# Tuning an antibody along a target's exposed strand

The starting design is an antibody Fv modelled against the gamma-butyrobetaine hydroxylase-like N-terminal domain-containing protein. The structures are computed, and each effect on binding reflects a structure prediction model's assessment of the interface, not a measurement.

Target sequence: MGDVWPTELRVSKDRHHLVVSFNDGASFDLSAEMLRVLSPSAEVQGHGPGQKITVPGKRNVGIMSMTPTGNYAVRIGFDDMHDTGIFTWTYLRELGEKGPELFAAYEAELKEKGLSRDVAGKPR

Starting design: VH: QVQLQESGPGLVKPSQTLSLTCSFSGFSLDNVLVAVGWIRQPSGKGLEWLAHIASFDWKKYNPSLKSRLTISKDTSKNQVSLKITSVTAADTAVYFCAHVRLLMMAFDYWGQGTLVTVSS VL: DIQMTQSTSSLSASVGDRVTITCRASQSNKFSFNWYQQKPGKAVKLLIYYASSLQSGVPSRFSGSGSGTDYTLTISSLQQEDFATYFCQQGNNFPTTFGQGTKLEIK

In silico complex, binder last:
């Protein structure tokens, strides 16, 4: 825990957004979808280069639970039963600062692989 | 502005259950890093943390008392409740509720306190 | 449980004095080391968190310092309204615990 730590962690009423605010005044609105598809869990990131999984079909995922882990992170549970991602304050900050770039790269990867943010057969 | 107010029975007989309510305003328990906590102070003595409750119903209890404590919240009413079962004279104290900043465990806003006396 | 010891239970001082109150924790660190002021009939007030960070609305004559096991609260020029009881508290180790208090009285 350096000189920057979060002061607020709020899940929106519809469960599709996490607002995280820091003691230096920065504040970010992170979508549940982005948190899910960029989860730091080994299920998503793997153990080495090229093992990362492009996760499709998460447009409507919601945040189901948040469990503080020590004083450095939060475990986020999603309504698709993914609950193995432990998000450090540093990683949440990175997602806040670089989120649009990271999500655009994810969307491009989906398109390249012929995948979609939507569950197959479900209207948008 | 953050405000908290305790309410309680004033007088409770030994072996009964003490019930306390904290009504608050100026914040909500949807912030994962915030809780409402209970602290008590017997006359002429120090402060003793009892319990706190946070978002997603996360709860912590003082281990020395946990078999007798129950904390709960009603988010629609901005209220937190504490029950202490099987009270004795040792439970006579002023009871405070407080806003808690969980990362530092700092009790940054307190109610005025409510006196509870356990007497026959 | 972590023992919080304020070696002085009562301290007499005059308006204008520099006052230092000490607290020793059997184990702790500055991350969750906090100071409080209590006056009769009033809500308890957080003064210092993170050992040395001043809570919003607290006068700048209050300061905190320390690390490891030894911490101090300092009032640089005592005012009439500062006569109160002061508590240290740690939250690094479960359960959170308070010192027994130091009562600051008019000399």
């Amino acid at each position: 825990m350096g000189d920057v730590w979060p002061t607020e962690l709020r899940v929106s009423k519809d469960r599709h957004h996490l607002v995280v605010s820091f003691n230096d005044g920065a504040s970010f609105d992170l979508s549940a979808e982005m948190l899910r598809v960029l989860s730091p869990s080994a299920e998503v990131q793997g153990h080495g280069p090229g093992q990362k999984i492009t996760v499709p079909g998460k447009r409507n995922v919601g945040i189901m639970s948040m469990t503080p882990t020590g004083n450095y992170a939060v475990r986020i549970g999603f309504d698709d039963m993914h609950d193995t991602g432990i998000f450090t304050w540093t990683y949440l900050r990175e997602l806040g600062e670089k989120g649009p770039e990271l999500f655009a790269a994810y969307e491009a990867e989906l398109k390249e692989k012929g995948l979609s943010r939507d569950v197959a057969g479900k209207p948008r | 502005q953050v405000q908290l107010q305790e309410s309680g029975p004033g007088l409770v007989k030994p072996s009964q259950t003490l019930s306390l309510t904290c009504s608050f305003s100026g914040f909500s328990l949807d912030n994962v890093l915030v809780a409402v906590g209970w602290i008590r102070q017997p006359s002429g003595k120090g402060l003793e943390w009892l319990a706190h409750i946070a978002s997603f119903d996360w709860k912590k209890y003082n281990p020395s008392l946990k078999s007798r404590l129950t904390i709960s919240k009603d988010t629609s009413k901005n209220q937190v409740s504490l029950k202490i079962t099987s009270v004795t004279a040792a439970d006579t104290a002023v009871y405070f509720c407080a806003h808690v900043r969980l990362l530092m465990m700092a009790f940054d806003y307190w109610g005025q306190g409510t006196l509870v006396t356990v007497s026959s | 449980d972590i023992q919080m010891t304020q070696s002085t239970s009562s301290l007499s001082a005059s308006v204008g004095d520099r006052v230092t109150i000490t607290c020793r924790a059997s184990q702790s660190n500055k991350f969750s080391f906090n100071w409080y002021q209590q006056k009769p009939g009033k809500a308890v007030k957080l003064l210092i968190y993170y050992a040395s960070s001043l809570q919003s609305g607290v006068p700048s004559r209050f300061s905190g310092s320390g690390s490891g096991t030894d911490y101090t609260l300092t009032i640089s020029s005592l005012q009439q309204e500062d006569f109160a009881t002061y508590f240290c508290q740690q939250g690094n180790n479960f359960p959170t615990t308070f010192g027994q208090g130091t009562k600051l009285e008019i000399k």

HC and LC mark the antibody's heavy and light chains, each numbered sequentially. CDR-H1 lies along the target strand that includes Thr7 to Arg10, while CDR-H2 reaches a second strand around target Met66. CDR-H3 and the light chain gather around target Trp5, near the N-terminus.

## 1. HC tryptophan 58 to threonine

HC Trp58, in CDR-H2, rests against target Thr67. What happens with a small, polar side chain instead?

Prediction: Computed binding goes up, and this candidate becomes the baseline. HC Thr58 makes no lasting target contact, so the large ring appears dispensable, though the contacts don't explain the gain.

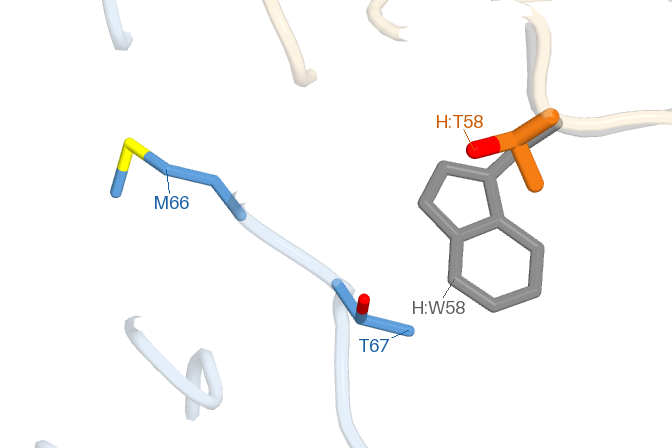
HC tryptophan 58 (gray) to threonine (orange), with target Met66 and Thr67 in blue. Dashes in these pictures mark polar contacts in a single prediction; the discussion ignores those that don't recur across predictions.

## 2. HC asparagine 31 to aspartate

In CDR-H1, HC Asn31 hydrogen-bonds to the backbone of target Thr7 and Leu9 and lies against Glu8 and Arg10. How does a similarly shaped acid compare?

Prediction: The replacement is predicted to be harmful, so the baseline stands. HC Asp31 keeps only the bond to Leu9, and target Arg10 loses its hydrogen bond with HC Ser28 and salt bridge with HC Asp30. Aspartate lacks asparagine's side-chain donor, and repulsion from nearby target Glu8 probably unsettles the loop further.

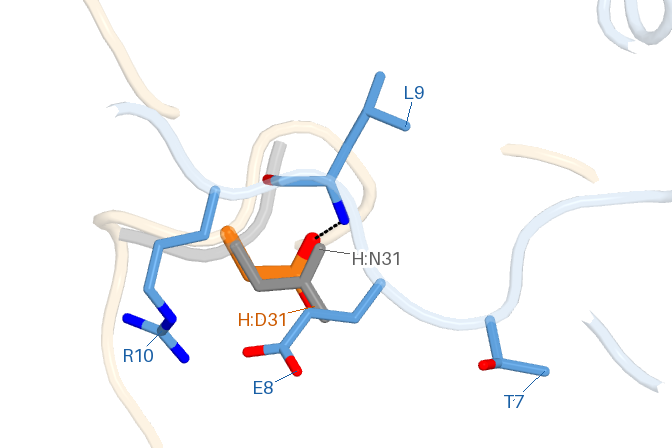
HC asparagine 31 to aspartate, beside target Thr7 through Arg10.

## 3. HC leucine 33 to tyrosine

HC Leu33, also in CDR-H1, nestles against target Pro6, Thr7, Glu8 and Leu9. What does an aromatic ring do here?

Prediction: Computed binding drops sharply, and leucine stays. The antibody can no longer be placed reliably on the target, which suggests that tyrosine is too bulky or polar for this spot.

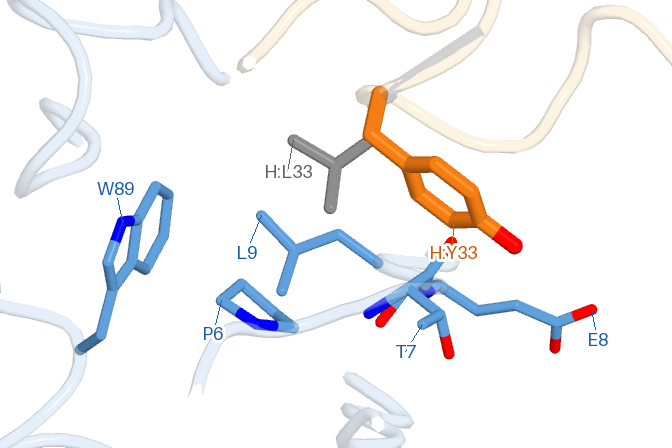
HC leucine 33 to tyrosine, overlaid on the baseline pose, with target Pro6 through Leu9 and Trp89.

## 4. HC alanine 106 to threonine

HC Ala106 sits in CDR-H3 with no consistent target contact. Does a larger, hydroxyl-bearing side chain matter?

Prediction: The change is predicted to be harmless but no real help, and it is not kept. Threonine also stays clear of the target, which likely accounts for the tie.

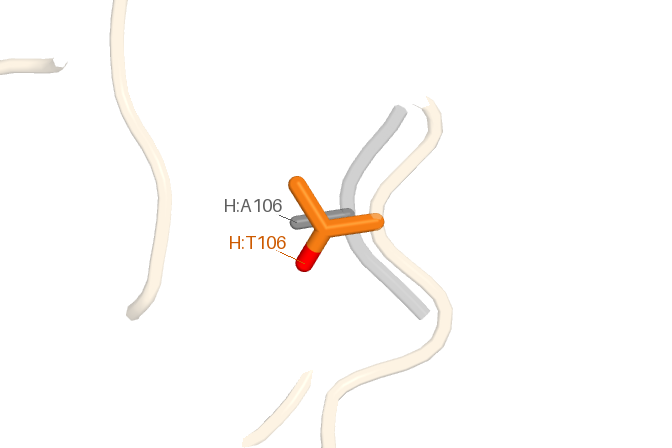
HC alanine 106 to threonine, with no target residue near enough to show.

## 5. HC phenylalanine 56 to valine

From CDR-H2, HC Phe56 covers target Val11, Met64, Ser65 and Met66. How does a smaller hydrophobic residue fare?

Prediction: Valine is predicted to impair binding and is set aside. It only grazes target Met66, and a new contact between HC Asp30 and target Arg10 does not compensate. Spanning this largely nonpolar patch seems to take a broad side chain.

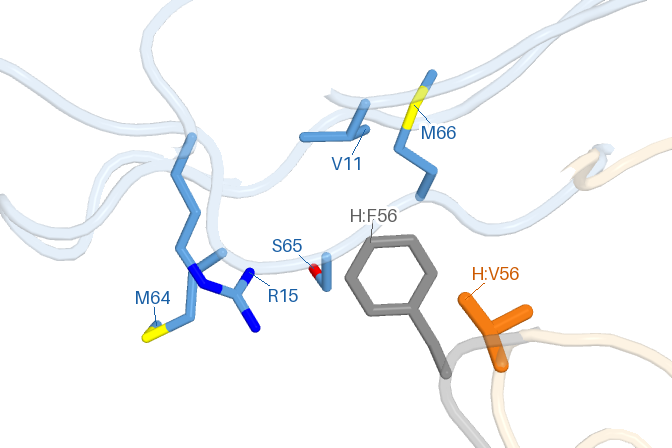
HC phenylalanine 56 to valine, with target Val11, Arg15 and Met64 through Met66.

## 6. HC serine 28 to proline

HC Ser28, early in CDR-H1, hydrogen-bonds to target Arg10. What comes of trading its hydroxyl for a ring?

Prediction: Proline is predicted to be helpful and joins the baseline. The hydrogen bond is gone and HC Pro28 merely brushes Arg10, so contacts don't explain the gain. Proline restricts the backbone and may steady the loop in a suitable shape.

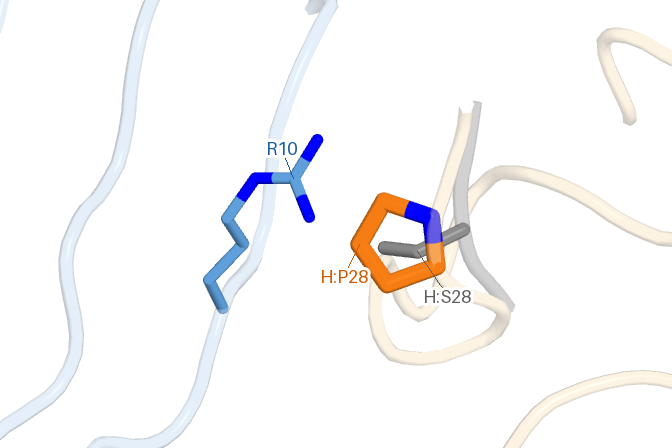
HC serine 28 to proline, next to target Arg10.

## 7. LC serine 32 to glycine

LC Ser32, in CDR-L1, has no regular partner on the target. What if its side chain is removed?

Prediction: Computed binding is about level, and serine remains. Glycine makes no stable contact either, so the interface probably depends little on this side chain.

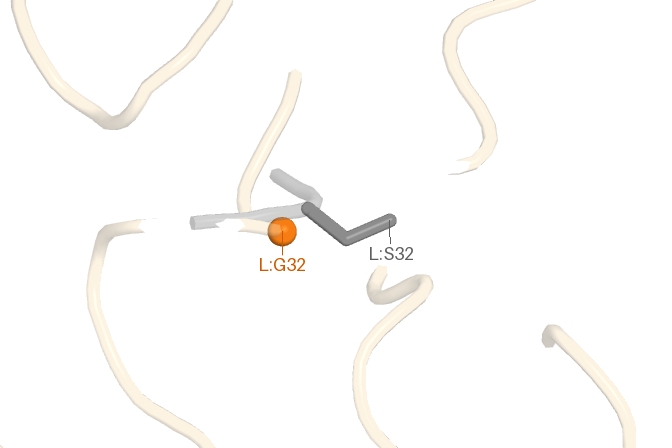
LC serine 32 to glycine, with no target residue in range.

## 8. HC asparagine 31 to tyrosine

HC Asn31 still bonds to the backbone of target Thr7 and Leu9. How does a large, uncharged aromatic do in its place?

Prediction: This candidate is predicted to be very harmful and is dropped. HC Tyr31 leans on target Glu8 and Arg10 but makes neither backbone bond, and HC Leu33 loses touch with target Thr7. Packing apparently cannot substitute for the amide's hydrogen bonds.

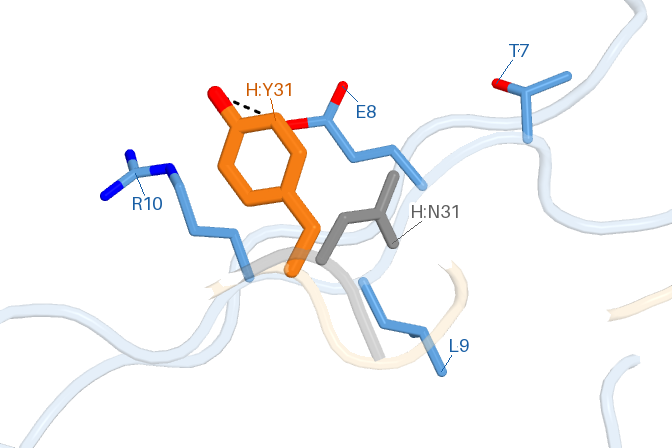
HC asparagine 31 to tyrosine, along target Thr7 through Arg10.

## 9. HC valine 32 to methionine

In CDR-H1, HC Val32 pairs backbone to backbone with target Leu9 and contacts Leu9, Met66 and Pro68. What does a longer nonpolar side chain bring?

Prediction: Computed binding goes down, so the baseline keeps valine. Methionine makes the same contacts, leaving the cause unclear. Valine's compact, branched shape may better support a strand-like backbone.

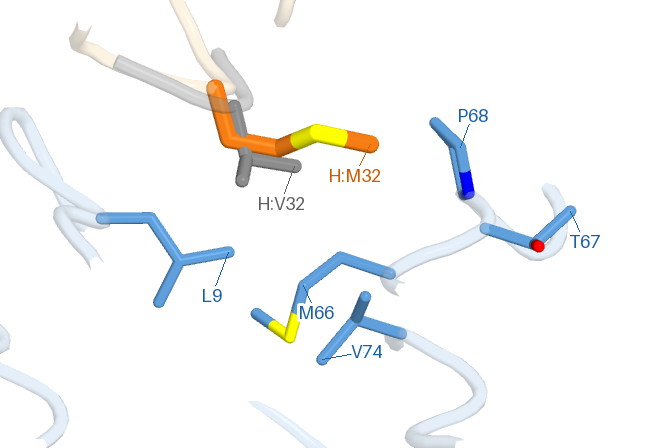
HC valine 32 to methionine, among target Leu9, Met66, Pro68 and Val74.

## 10. HC methionine 104 to leucine

HC Met104, in CDR-H3, lies against target Trp5. How does a branched residue of similar size compare?

Prediction: The effect is predicted to be neutral, and methionine is retained. Leucine also meets Trp5, suggesting that either nonpolar residue serves. Nearby, LC Phe31 trades target Asn71 for Trp5, and LC Tyr50 picks up target Asp3.

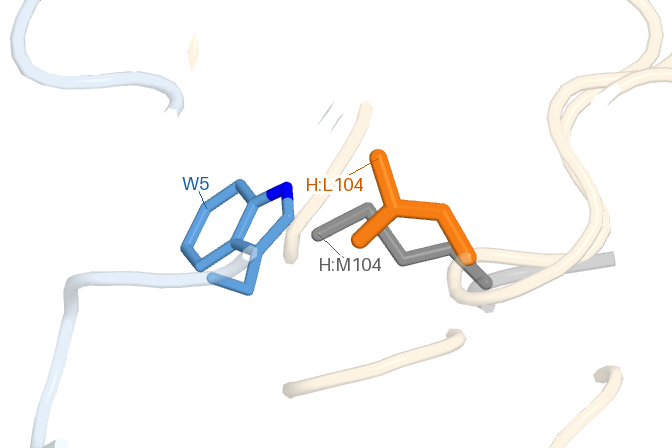
HC methionine 104 to leucine, beside target Trp5.

## 11. HC leucine 33 to tryptophan

In the current baseline, HC Leu33 touches target Trp89 as well as Pro6 through Leu9. What happens with the largest side chain?

Prediction: Tryptophan is predicted to impair binding severely and is not adopted. No dependable bound arrangement emerges. As with tyrosine, the likely trouble is a poor fit in a snug site.

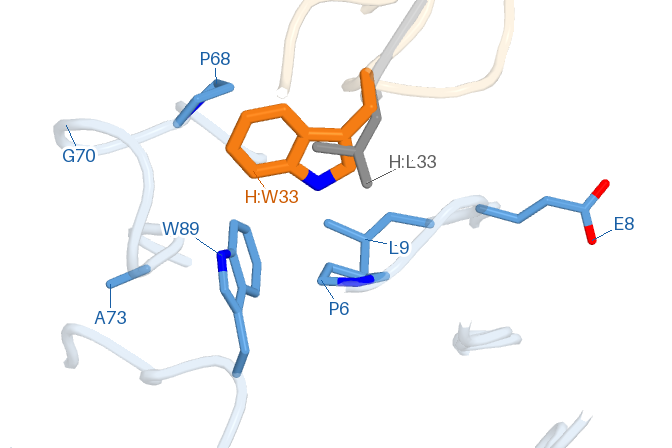
HC leucine 33 to tryptophan, overlaid on the baseline pose, near target Pro6, Leu9, Pro68 and Trp89.

## 12. HC asparagine 31 to histidine

Like asparagine, histidine can donate and accept hydrogen bonds. How does it fare where HC Asn31 holds the backbone of target Thr7 and Leu9?

Prediction: Computed binding falls steeply, and asparagine stays. HC His31 bonds instead to target Arg10 and the Val11 backbone. HC Val32 loses its backbone bond to target Leu9, while HC Leu33 leaves Thr7 and Glu8 and gains Pro68. The ring seems to shift the loop out of register with the strand.

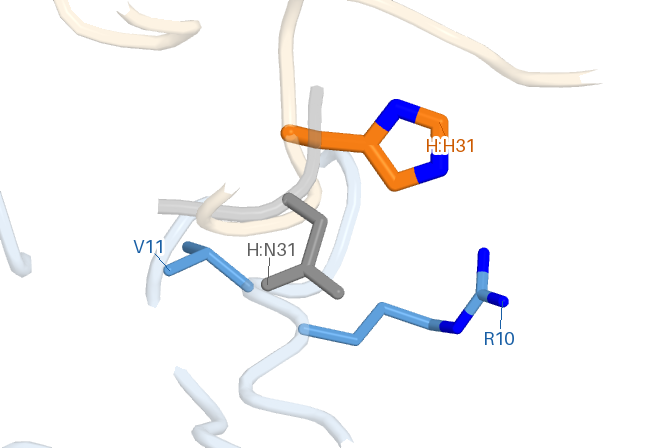
HC asparagine 31 to histidine, with the baseline antibody overlaid on the new pose, beside target Arg10 and Val11.

## 13. HC leucine 33 to lysine

HC Leu33 contacts target Trp89 and Pro6 through Leu9, including the acidic Glu8. What does a flexible, positively charged residue do?

Prediction: Lysine is predicted to be strongly harmful, leaving the baseline unchanged. The model finds no convincing placement for the antibody. Burying a charge among mostly nonpolar neighbours plausibly costs more than Glu8 could repay.

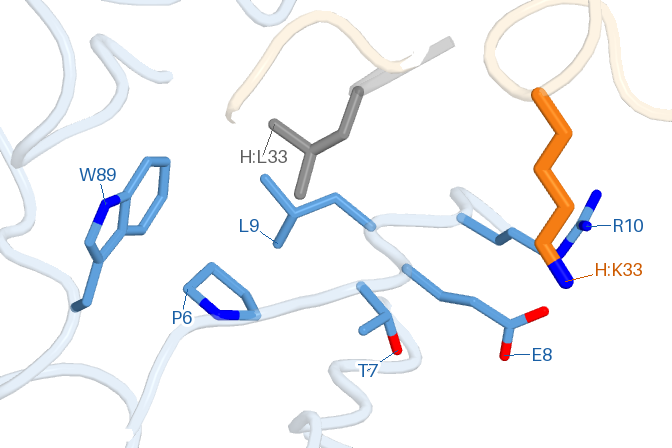
HC leucine 33 to lysine, overlaid on the baseline pose, with target Pro6 through Arg10 and Trp89.

## 14. LC proline 95 to arginine

LC Pro95, in CDR-L3, makes no sustained target contact. What follows when its ring gives way to a long, charged side chain?

Prediction: The replacement is predicted to improve binding and is kept. Arginine has no steady contact itself, but LC Phe94 now reaches target Pro68 and Gly70, and LC Phe31 gains target Trp5. Removing proline may let the loop settle closer.

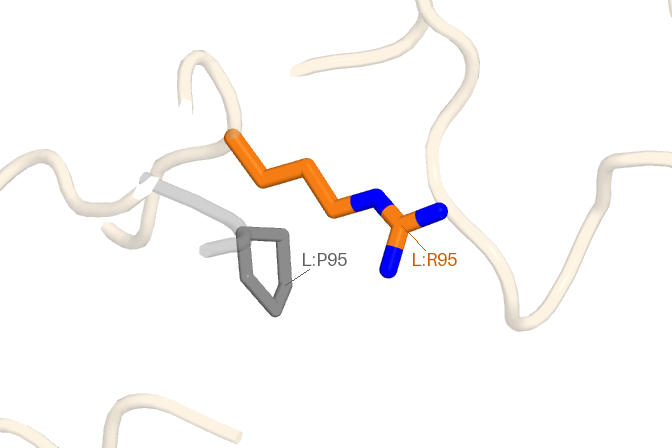
LC proline 95 to arginine, with no target residue close enough to draw.

## The resulting design

The best design combines HC tryptophan 58 to threonine, HC serine 28 to proline and LC proline 95 to arginine. Its predicted binding is far better than the starting design's, and its interface is modelled with confidence.

Final design: VH: QVQLQESGPGLVKPSQTLSLTCSFSGFPLDNVLVAVGWIRQPSGKGLEWLAHIASFDTKKYNPSLKSRLTISKDTSKNQVSLKITSVTAADTAVYFCAHVRLLMMAFDYWGQGTLVTVSS VL: DIQMTQSTSSLSASVGDRVTITCRASQSNKFSFNWYQQKPGKAVKLLIYYASSLQSGVPSRFSGSGSGTDYTLTISSLQQEDFATYFCQQGNNFRTTFGQGTKLEIK

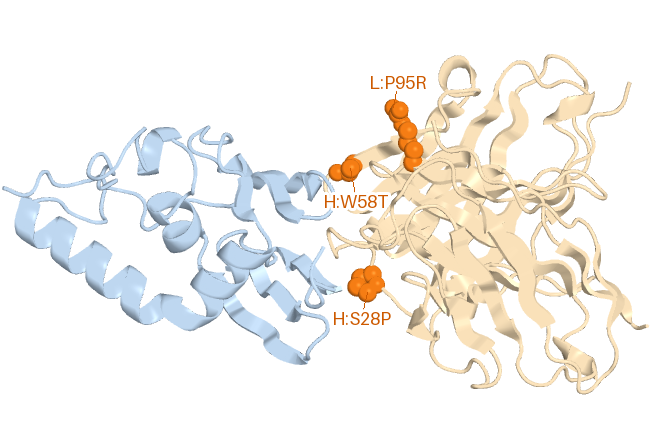
The final complex, with the target pale blue, the antibody pale orange and the replaced side chains as orange spheres.

## What this target wants

The predictions favor a CDR-H1 closely matched to the target's Thr7 to Arg10 strand. That means a small neutral amide at HC Asn31 for backbone hydrogen bonds, compact aliphatic residues at HC Val32 and Leu33, and an acid at HC Asp30 facing target Arg10. Around this core, they favor the broad ring of HC Phe56 over target Val11 and Met64 to Met66, and methionine or leucine at HC 104 against target Trp5.

They argue against acid or rings at HC 31, methionine at HC 32, aromatic bulk or positive charge at HC 33, and shrinking HC 56. The computed gains come from the periphery, through residues that scarcely touch the target and may instead shape the loops that do.